# Designing a minibinder against a Bacillota DUF2867 protein

The starting design is a 92-residue minibinder with three helices, two of which lie against an arginine-rich face of the target, a DUF2867 domain-containing protein from a Bacillota bacterium. Every structure and binding effect described here is a computational prediction, not a measurement.

Target sequence: MPKCEMWKEFIIDAERAWLRVFDSGKRSPFLSPDGAPLLRLPMRWQRRRCIYNYFRRWWGPTLAGNMLRNLPIFDRGGCLYVAAYDVPPISLNVSQVTLLEDNNERILLRAVLTGGYDEPLVINYVVKKHPLTKHYMIVARSDYEDFRYHGKRIEE

Starting design: MTKKEYIKEFEEIAKDLLKQYKELLKDVKKYSKKNLKDGLEELDETLEDEIKYYKKRAGDHEELIKLEEKYLKELKKEAKKVVKAIKKELKK

In silico complex, binder last:
Amino acid sequence: MPKCEMWKEFIIDAERAWLRVFDSGKRSPFLSPDGAPLLRLPMRWQRRRCIYNYFRRWWGPTLAGNMLRNLPIFDRGGCLYVAAYDVPPISLNVSQVTLLEDNNERILLRAVLTGGYDEPLVINYVVKKHPLTKHYMIVARSDYEDFRYHGKRIEE
Amino acid sequence: MTKKEYIKEFEEIAKDLLKQYKELLKDVKKYSKKNLKDGLEELDETLEDEIKYYKKRAGDHEELIKLEEKYLKELKKEAKKVVKAIKKELKK
Repeated sequence: MPKCEMWKEFIIDAERAWLRVFDSGKRSPFLSPDGAPLLRLPMRWQRRRCIYNYFRRWWGPTLAGNMLRNLPIFDRGGCLYVAAYDVPPISLNVSQVTLLEDNNERILLRAVLTGGYDEPLVINYVVKKHPLTKHYMIVARSDYEDFRYHGKRIEE
Repeated sequence: MTKKEYIKEFEEIAKDLLKQYKELLKDVKKYSKKNLKDGLEELDETLEDEIKYYKKRAGDHEELIKLEEKYLKELKKEAKKVVKAIKKELKK
């Protein structure tokens, strides 16, 4: 398999992971404190640690932690729910991936993402590889303002 | 990341997954019949997805593959208990 196709598939899966969890909830009779519908997370994601571990398939600890923190998860009656808030458009189509660097210390990727807004996004990724396995993790992603990945405090 | 650190991280992930299945088994009656039907359809796919991912992640490292297979076998056993409990509850 060509390296570019492998990295394209990796980025597609990584970029879709947050939305897979956010969109996974099922209808419930409950509302969040601000009146949004609460959707019950599937059995596989009824623990925050398991959601975090799912993101860790593609994302390093910091970014996976941000992704979990940025999900609108509520505890109710011993179950986890996600609030059905509107989210900004997300560019999920990966049209091009360029391998900029591949050495023992890191992998640098550049991708063109489309489908969210009119303009393509050019996103740079720093990927680290576990020395003994095929575990790759994105430890840095450009566009730090993205609502899924930012590290801003919730005091706002 | 060293081999020792990878093994420790995987063991923590496996413990988290096992705990989730054990809690689901304990809490089956808290779910509606619709949620149980949805869960029954999802559990086989979820377990297959977990097994496929971690086997692929270990790559060609035979020692890590065997370690992961041990824990994944335990996950399969626990998931079967959850499936049986869901089917029993749906028959009521």

Binder helix 1 runs past the target's Arg47, Arg49, Asn53 and Arg56, while helix 2 offers acidic side chains to target Arg44 and Arg57. At one end, binder Leu24, Tyr31 and Ile86 gather around target Met43. At the other, the binder's first few residues and His61 rest on the target loop containing His130 and Leu132.

Each design is compared with the working design, the best one so far.

## 1. Q20D, L47I, K56G and L72F

The thing to know about Q20D, L47I, K56G and L72F is that together they leave the predicted interaction about the same. Binder Gln20 hydrogen-bonds to the target backbone at Arg44, Gln46 and Arg47. The shorter Asp20 gives up those bonds for a salt bridge with Arg47, possibly an even trade. The other three positions have little or no target contact. The starting design stays in place.

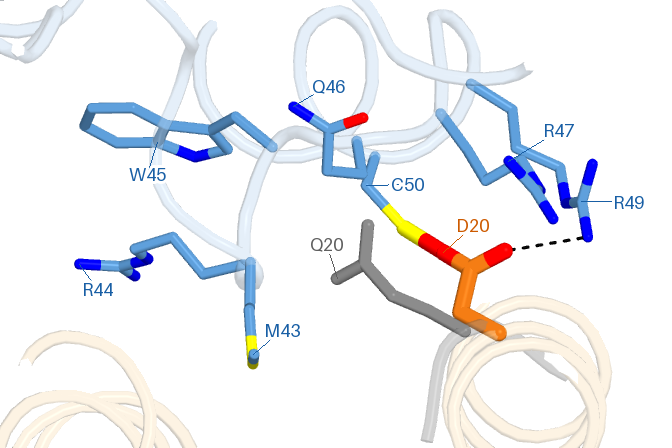
Q20D beside target Arg44, Gln46, Arg47 and Cys50, with the old side chain gray, the new one orange and target residues blue. The close-ups each come from a single predicted structure, whose polar contacts are dashed; the description keeps to bonds found in a majority of the models.

## 2. E9R

Upon E9R, the complex is predicted to form less readily. Binder Glu9 makes a salt bridge with target Arg56, which an arginine cannot do. Arg9 instead leans on target Arg57 and hydrogen-bonds to its backbone. The pose shifts, and binder Tyr6 loses target His130 and Thr133. Extra positive charge probably suits this basic surface poorly.

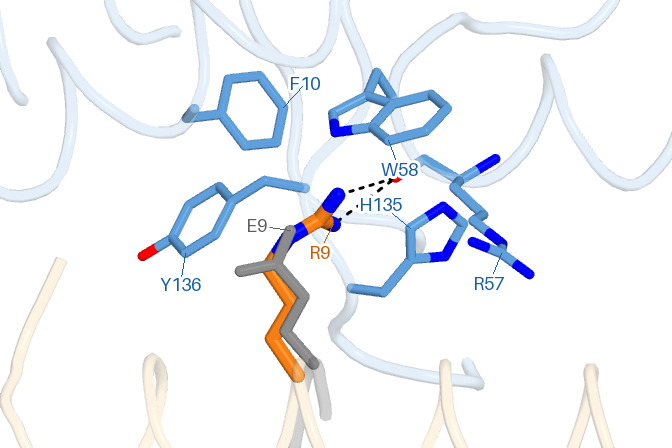
E9R near target Arg57, Trp58 and His135, with the old binder laid onto the new pose.

## 3. G59V

Our calculations indicate that G59V strongly disfavors complex formation, and no reliable binding mode emerges. Binder Gly59 only grazes target Lys134, so contacts do not explain this. It sits in a loop, which may need a backbone shape that is easy for glycine and strained for valine.

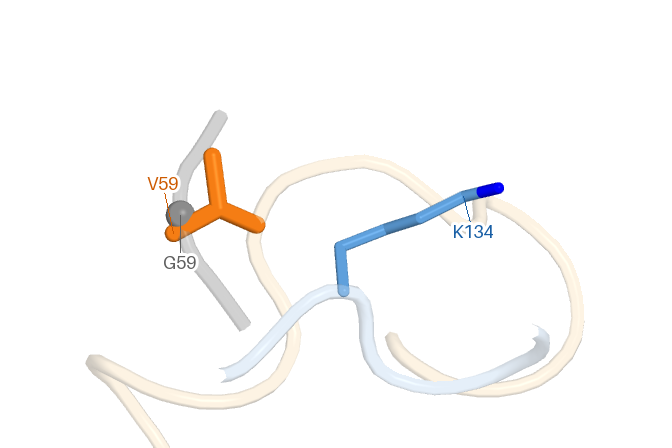
G59V beside target Lys134.

## 4. E9N, Q20I, L43F and L64F

If the binder is given E9N, Q20I, L43F and L64F, it is expected to bind far worse, with no dependable placement on the target. Asn9 lacks the charge that pairs with target Arg56, and the Ile20 side chain cannot hydrogen-bond. Both phenylalanines add bulk at the edge of the interface. Any of these could contribute.

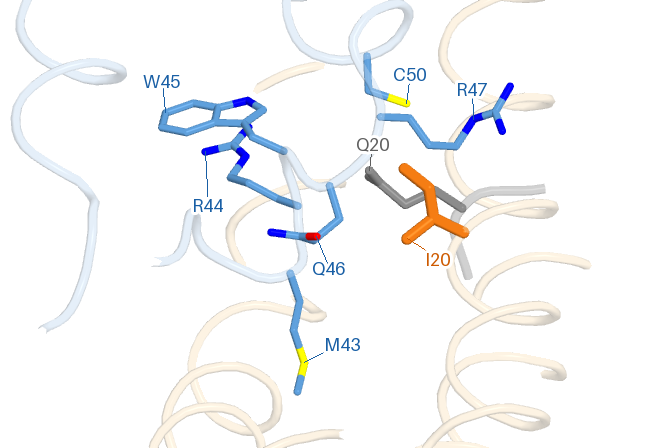
Q20I near target Arg44, Gln46, Arg47 and Cys50, with the variant laid onto the earlier design's pose.

## 5. Q20N, Y31K, E50I and R57F

Carrying Q20N, Y31K, E50I and R57F, the design is predicted to be a much weaker binder, and its position becomes uncertain. Lys31 replaces a ring lying on target Arg40 and Met43 with a positive charge. Ile50 removes the acid that pairs with target Arg44 and Arg57. Binder position 20 shortens, and binder Arg57, which rests on target His135, becomes aromatic. These effects cannot be separated here.

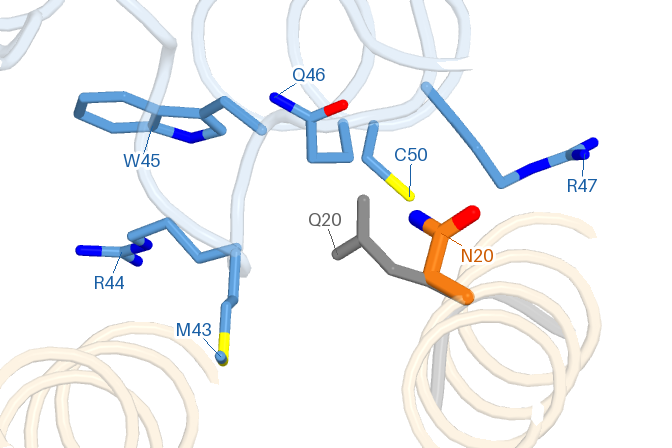
Q20N near target Arg44, Gln46, Arg47 and Cys50, with the variant laid onto the earlier design's pose.

## 6. E50L

Relative to the working design, E50L seems to disfavor complex formation heavily, and the prediction settles on no pose. Binder Glu50 forms salt bridges with target Arg44 and Arg57, whereas leucine offers them no countercharge. That loss is the likely cause, and it may also account for design 5, which has another hydrophobic residue here.

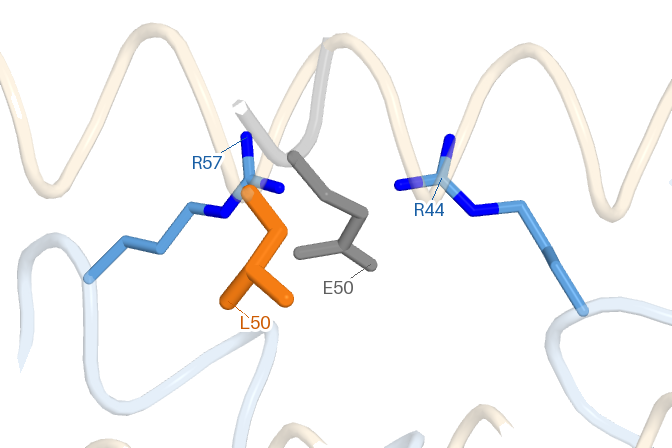
E50L near target Arg44 and Arg57, with the variant laid onto the earlier design's pose.

## 7. D16P, E23L, G39F and L43Y

Taken together, D16P, E23L, G39F and L43Y leave the modelled interaction roughly unchanged. Pro16 still touches target Arg49 but loses the aspartate's salt bridge to it and hydrogen bond to target Asn53. Leu23 gives up a salt bridge with target Arg47, and Tyr43 makes no lasting contact.

Meanwhile, binder Phe39 settles against target Arg40 and Met43, as does binder Tyr21 against Met43. This added packing may offset the polar losses. The starting design is kept.

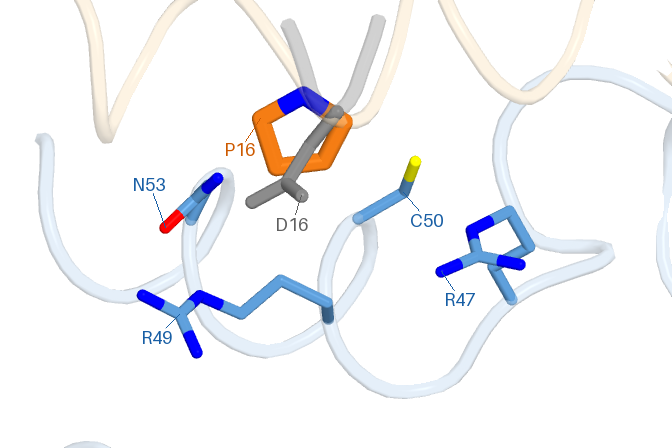
D16P beside target Arg47, Arg49, Cys50 and Asn53.

## 8. K3Y, L17P, E42A and L43I

With K3Y, L17P, E42A and L43I, the complex is computed to form far less readily and has no well-defined arrangement. Binder Lys3 and Glu42 normally rest on target Leu132 and Pro42, while Leu17 and Leu43 make only glancing contact. Pro17 could disrupt helix 1, but design 7 accommodates a proline next door, so the cause remains open.

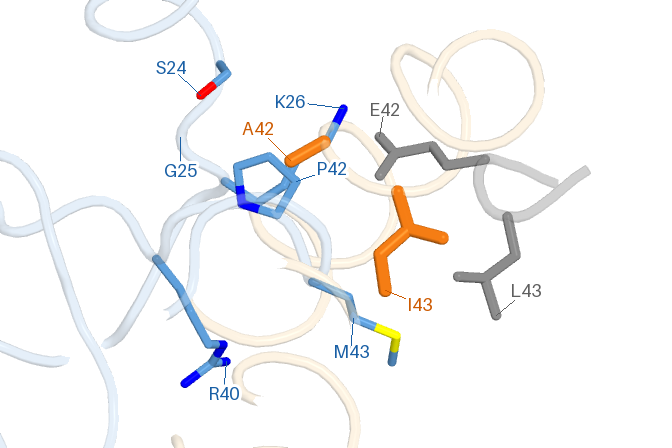
E42A and L43I near target Lys26, Arg40, Pro42 and Met43, with the variant laid onto the earlier design's pose.

## 9. L36F

The calculations indicate that L36F strongly disfavors complex formation. Binder Leu36 just brushes target Met43, and Phe36 makes no lasting target contact. The losses appear far away in helix 1, where binder Tyr6, Glu9 and Ile13 let go of target His130, Arg56 and Asn53, respectively. The ring may disturb how the binder's helices fit together.

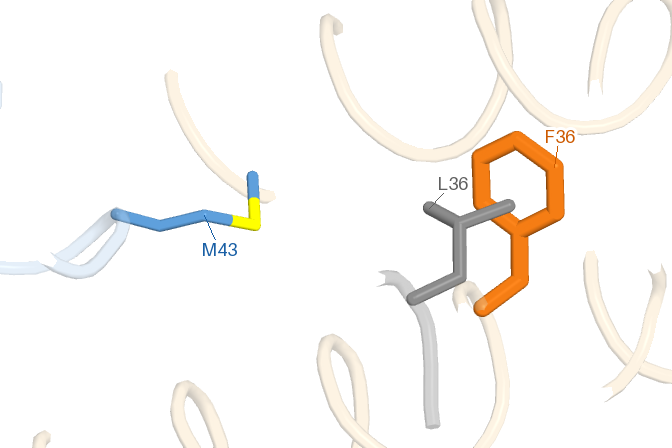
L36F beside target Met43.

## 10. Y6H, I13V, R57H and G59Q

Given Y6H, I13V, R57H and G59Q, the binder is expected to bind much worse, and no convincing complex appears. The first three shrink side chains that touch the target: Tyr6 at His130 and Thr133, Ile13 at Asn53, and binder Arg57 at His135. Design 3 makes the loss of Gly59 a suspect, although it is not isolated here.

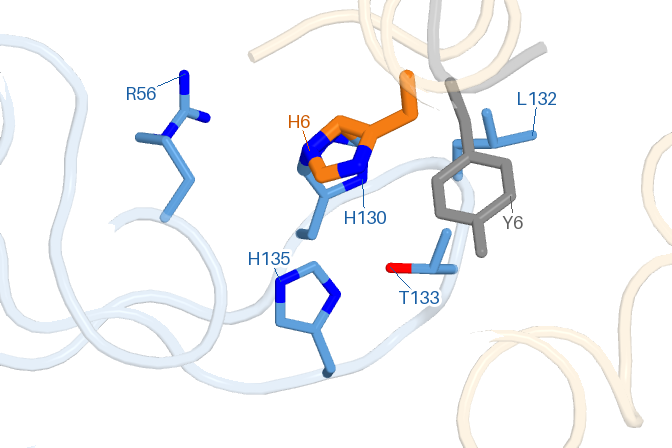
Y6H near target His130, Leu132 and Thr133.

## 11. Q20N

Carrying Q20N alone, the design is predicted to be a far stronger binder, and it becomes the working design. Asn20 stays against target Cys50 but drops the glutamine's backbone hydrogen bonds. Elsewhere, binder Asp27 gains a salt bridge with target Arg47, and binder Tyr6 reaches target Leu132. Binder Lys19 trades one like-charged neighbor, target Arg47, for another, Arg49. The contacts of binder Glu9 and Ile13 lapse.

A shorter amide may let the helix seat better, though the contacts do not fully explain so large a gain. Length alone may not suffice, since design 1, with aspartate among its substitutions, shows no improvement. Design 5 also contains Q20N, so its companions there apparently mask the benefit.

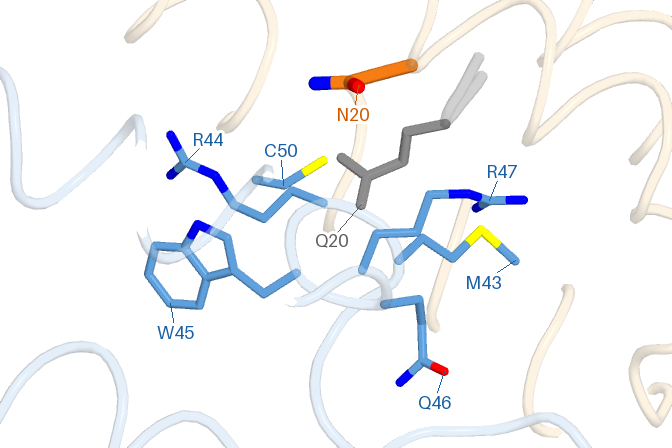
Q20N beside target Arg44, Gln46, Arg47 and Cys50.

## 12. L24F

Relative to the new working design, L24F is predicted to disfavor complex formation. Both side chains lie against target Met43, but the pose shifts with phenylalanine. Binder Tyr6 loses target Leu132, binder Asp16 loses its hydrogen bond to target Asn53, and binder Lys19 returns toward target Arg47. The ring is probably too bulky for this spot.

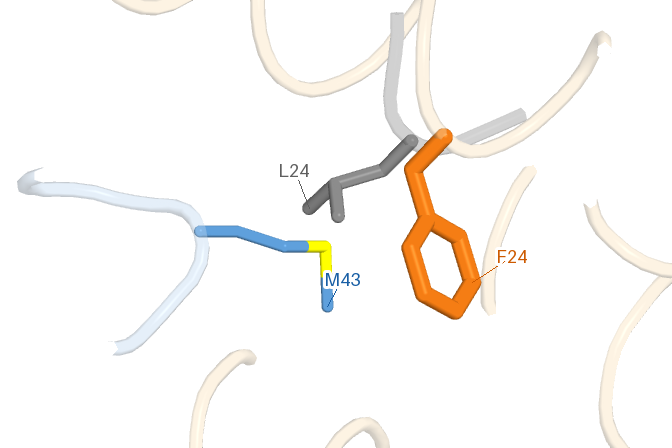
L24F beside target Met43, with the old binder laid onto the new pose.

## 13. Y31E

The thing to know about Y31E is that it greatly weakens the predicted interaction. Binder Tyr31 now spreads across target Arg40, Met43 and Cys79, while Glu31 makes only a salt bridge with Arg40. Even a complementary charge appears to be a poor exchange for that broad packing, a reading consistent with Lys31 in design 5.

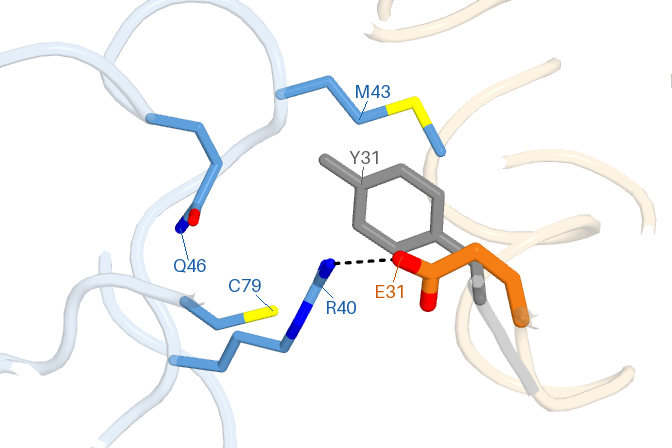
Y31E beside target Arg40, Met43 and Cys79.

## 14. E42D, Y53Q, R57L and H61D

Upon E42D, Y53Q, R57L and H61D, the modelled complex forms far less readily, with no trustworthy pose. In the working design, binder Glu42 pairs with target Lys26 and hydrogen-bonds to the Met43 backbone, which a shorter aspartate may not reach. Binder Tyr53, Arg57 and His61 contact target Arg57, His135 and Leu132, respectively. With four contacts altered, none can be singled out.

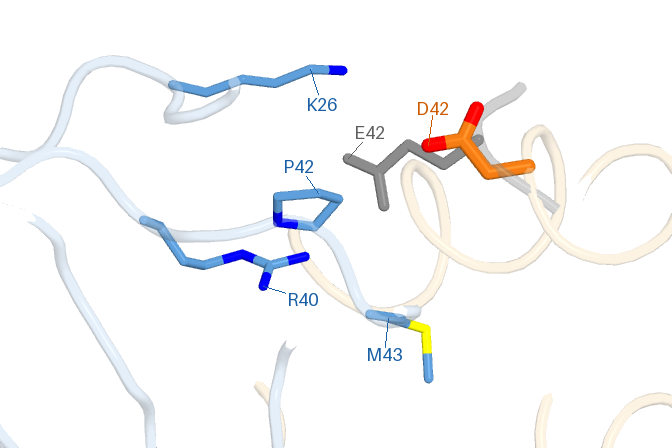
E42D near target Lys26, Pro42 and Met43.

## 15. L36Q, D49S, R57M and L64K

Our calculations indicate that L36Q, D49S, R57M and L64K together strongly disfavor complex formation, leaving the binder's placement unresolved. Ser49 cannot keep the aspartate's salt bridges with target Arg44 and Arg57, and Met57 changes the side chain facing target His135. Replacing two leucines that have little or no target contact with polar residues might also loosen the binder's fold.

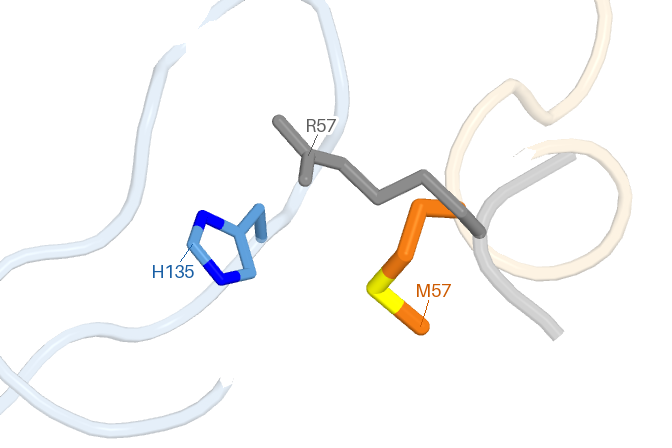
R57M near target His135.

## 16. I13V, N35F, Y53D and K56I

If the binder is given I13V, N35F, Y53D and K56I, it is expected to bind better, and all four are carried forward. Phe35 exchanges a hydrogen bond to target Arg40 for packing across Arg40, Pro42, Met43 and Gln46. Asp53 keeps the tyrosine's contact with target Arg57 and adds a salt bridge. Val13 touches target Asn53, while Ile56 stays off the target.

The pose shifts, pairing binder Glu9 and Glu12 with target Arg56 and Arg49, although binder Asp27 loses target Arg47. The new ring and acid are plausible contributors, but neither is tested alone.

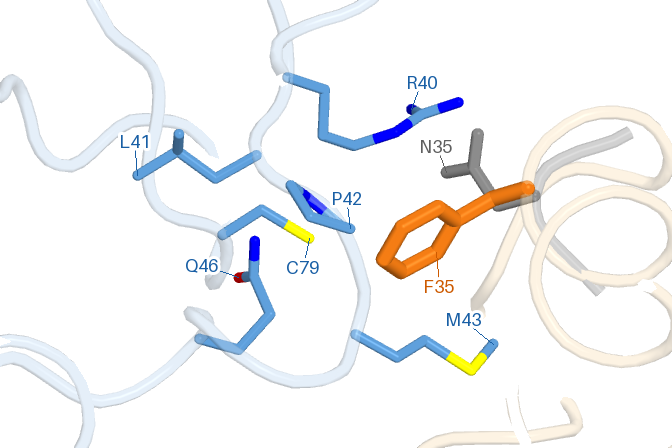
N35F beside target Arg40, Pro42, Met43 and Gln46.

## What the target wants from a binder

Design 16 is the best overall, combining Q20N with I13V, N35F, Y53D and K56I. Its interface is confidently modelled, and its predicted binding is far better than that of the starting design.

Final design: MTKKEYIKEFEEVAKDLLKNYKELLKDVKKYSKKFLKDGLEELDETLEDEIKDYKIRAGDHEELIKLEEKYLKELKKEAKKVVKAIKKELKK

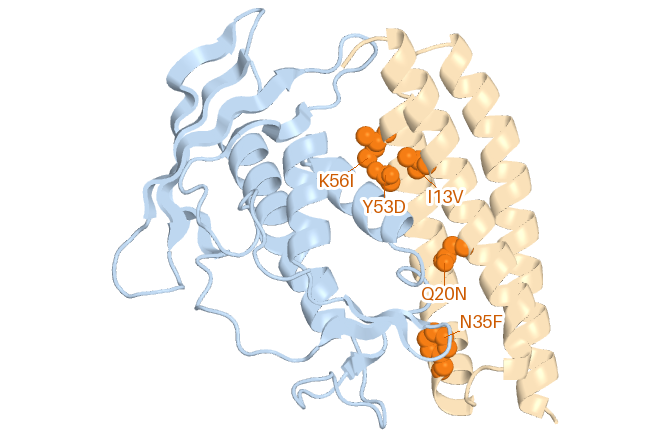
The whole final complex, with the target pale blue, the binder pale orange and side chains that differ from the start as orange spheres.

The predictions favor acids facing the target's basic residues. In the final design, binder Glu9 meets Arg56, Glu12 and Asp16 meet Arg49, Asp38 and Glu42 meet Lys26, Asp49 meets Arg44 and Arg57, and Asp53 also meets Arg57. Not every pair seems essential, as design 7 manages without Asp16.

Around target Met43, they favor hydrophobic packing, with leucine at binder position 24 and aromatic rings at 31 and 35. Near target Cys50, asparagine at binder position 20 gives the clearest single gain. Binder Lys3, Tyr6, Ile7 and His61 hold the other end at target Leu132.

The predictions argue against arginine at binder position 9, charge at 31, hydrophobic replacements for Glu50, phenylalanine at 24 or 36, and replacing Gly59. The last case, like Leu36, suggests that residues with almost no target contact can still matter, perhaps by maintaining the binder's shape.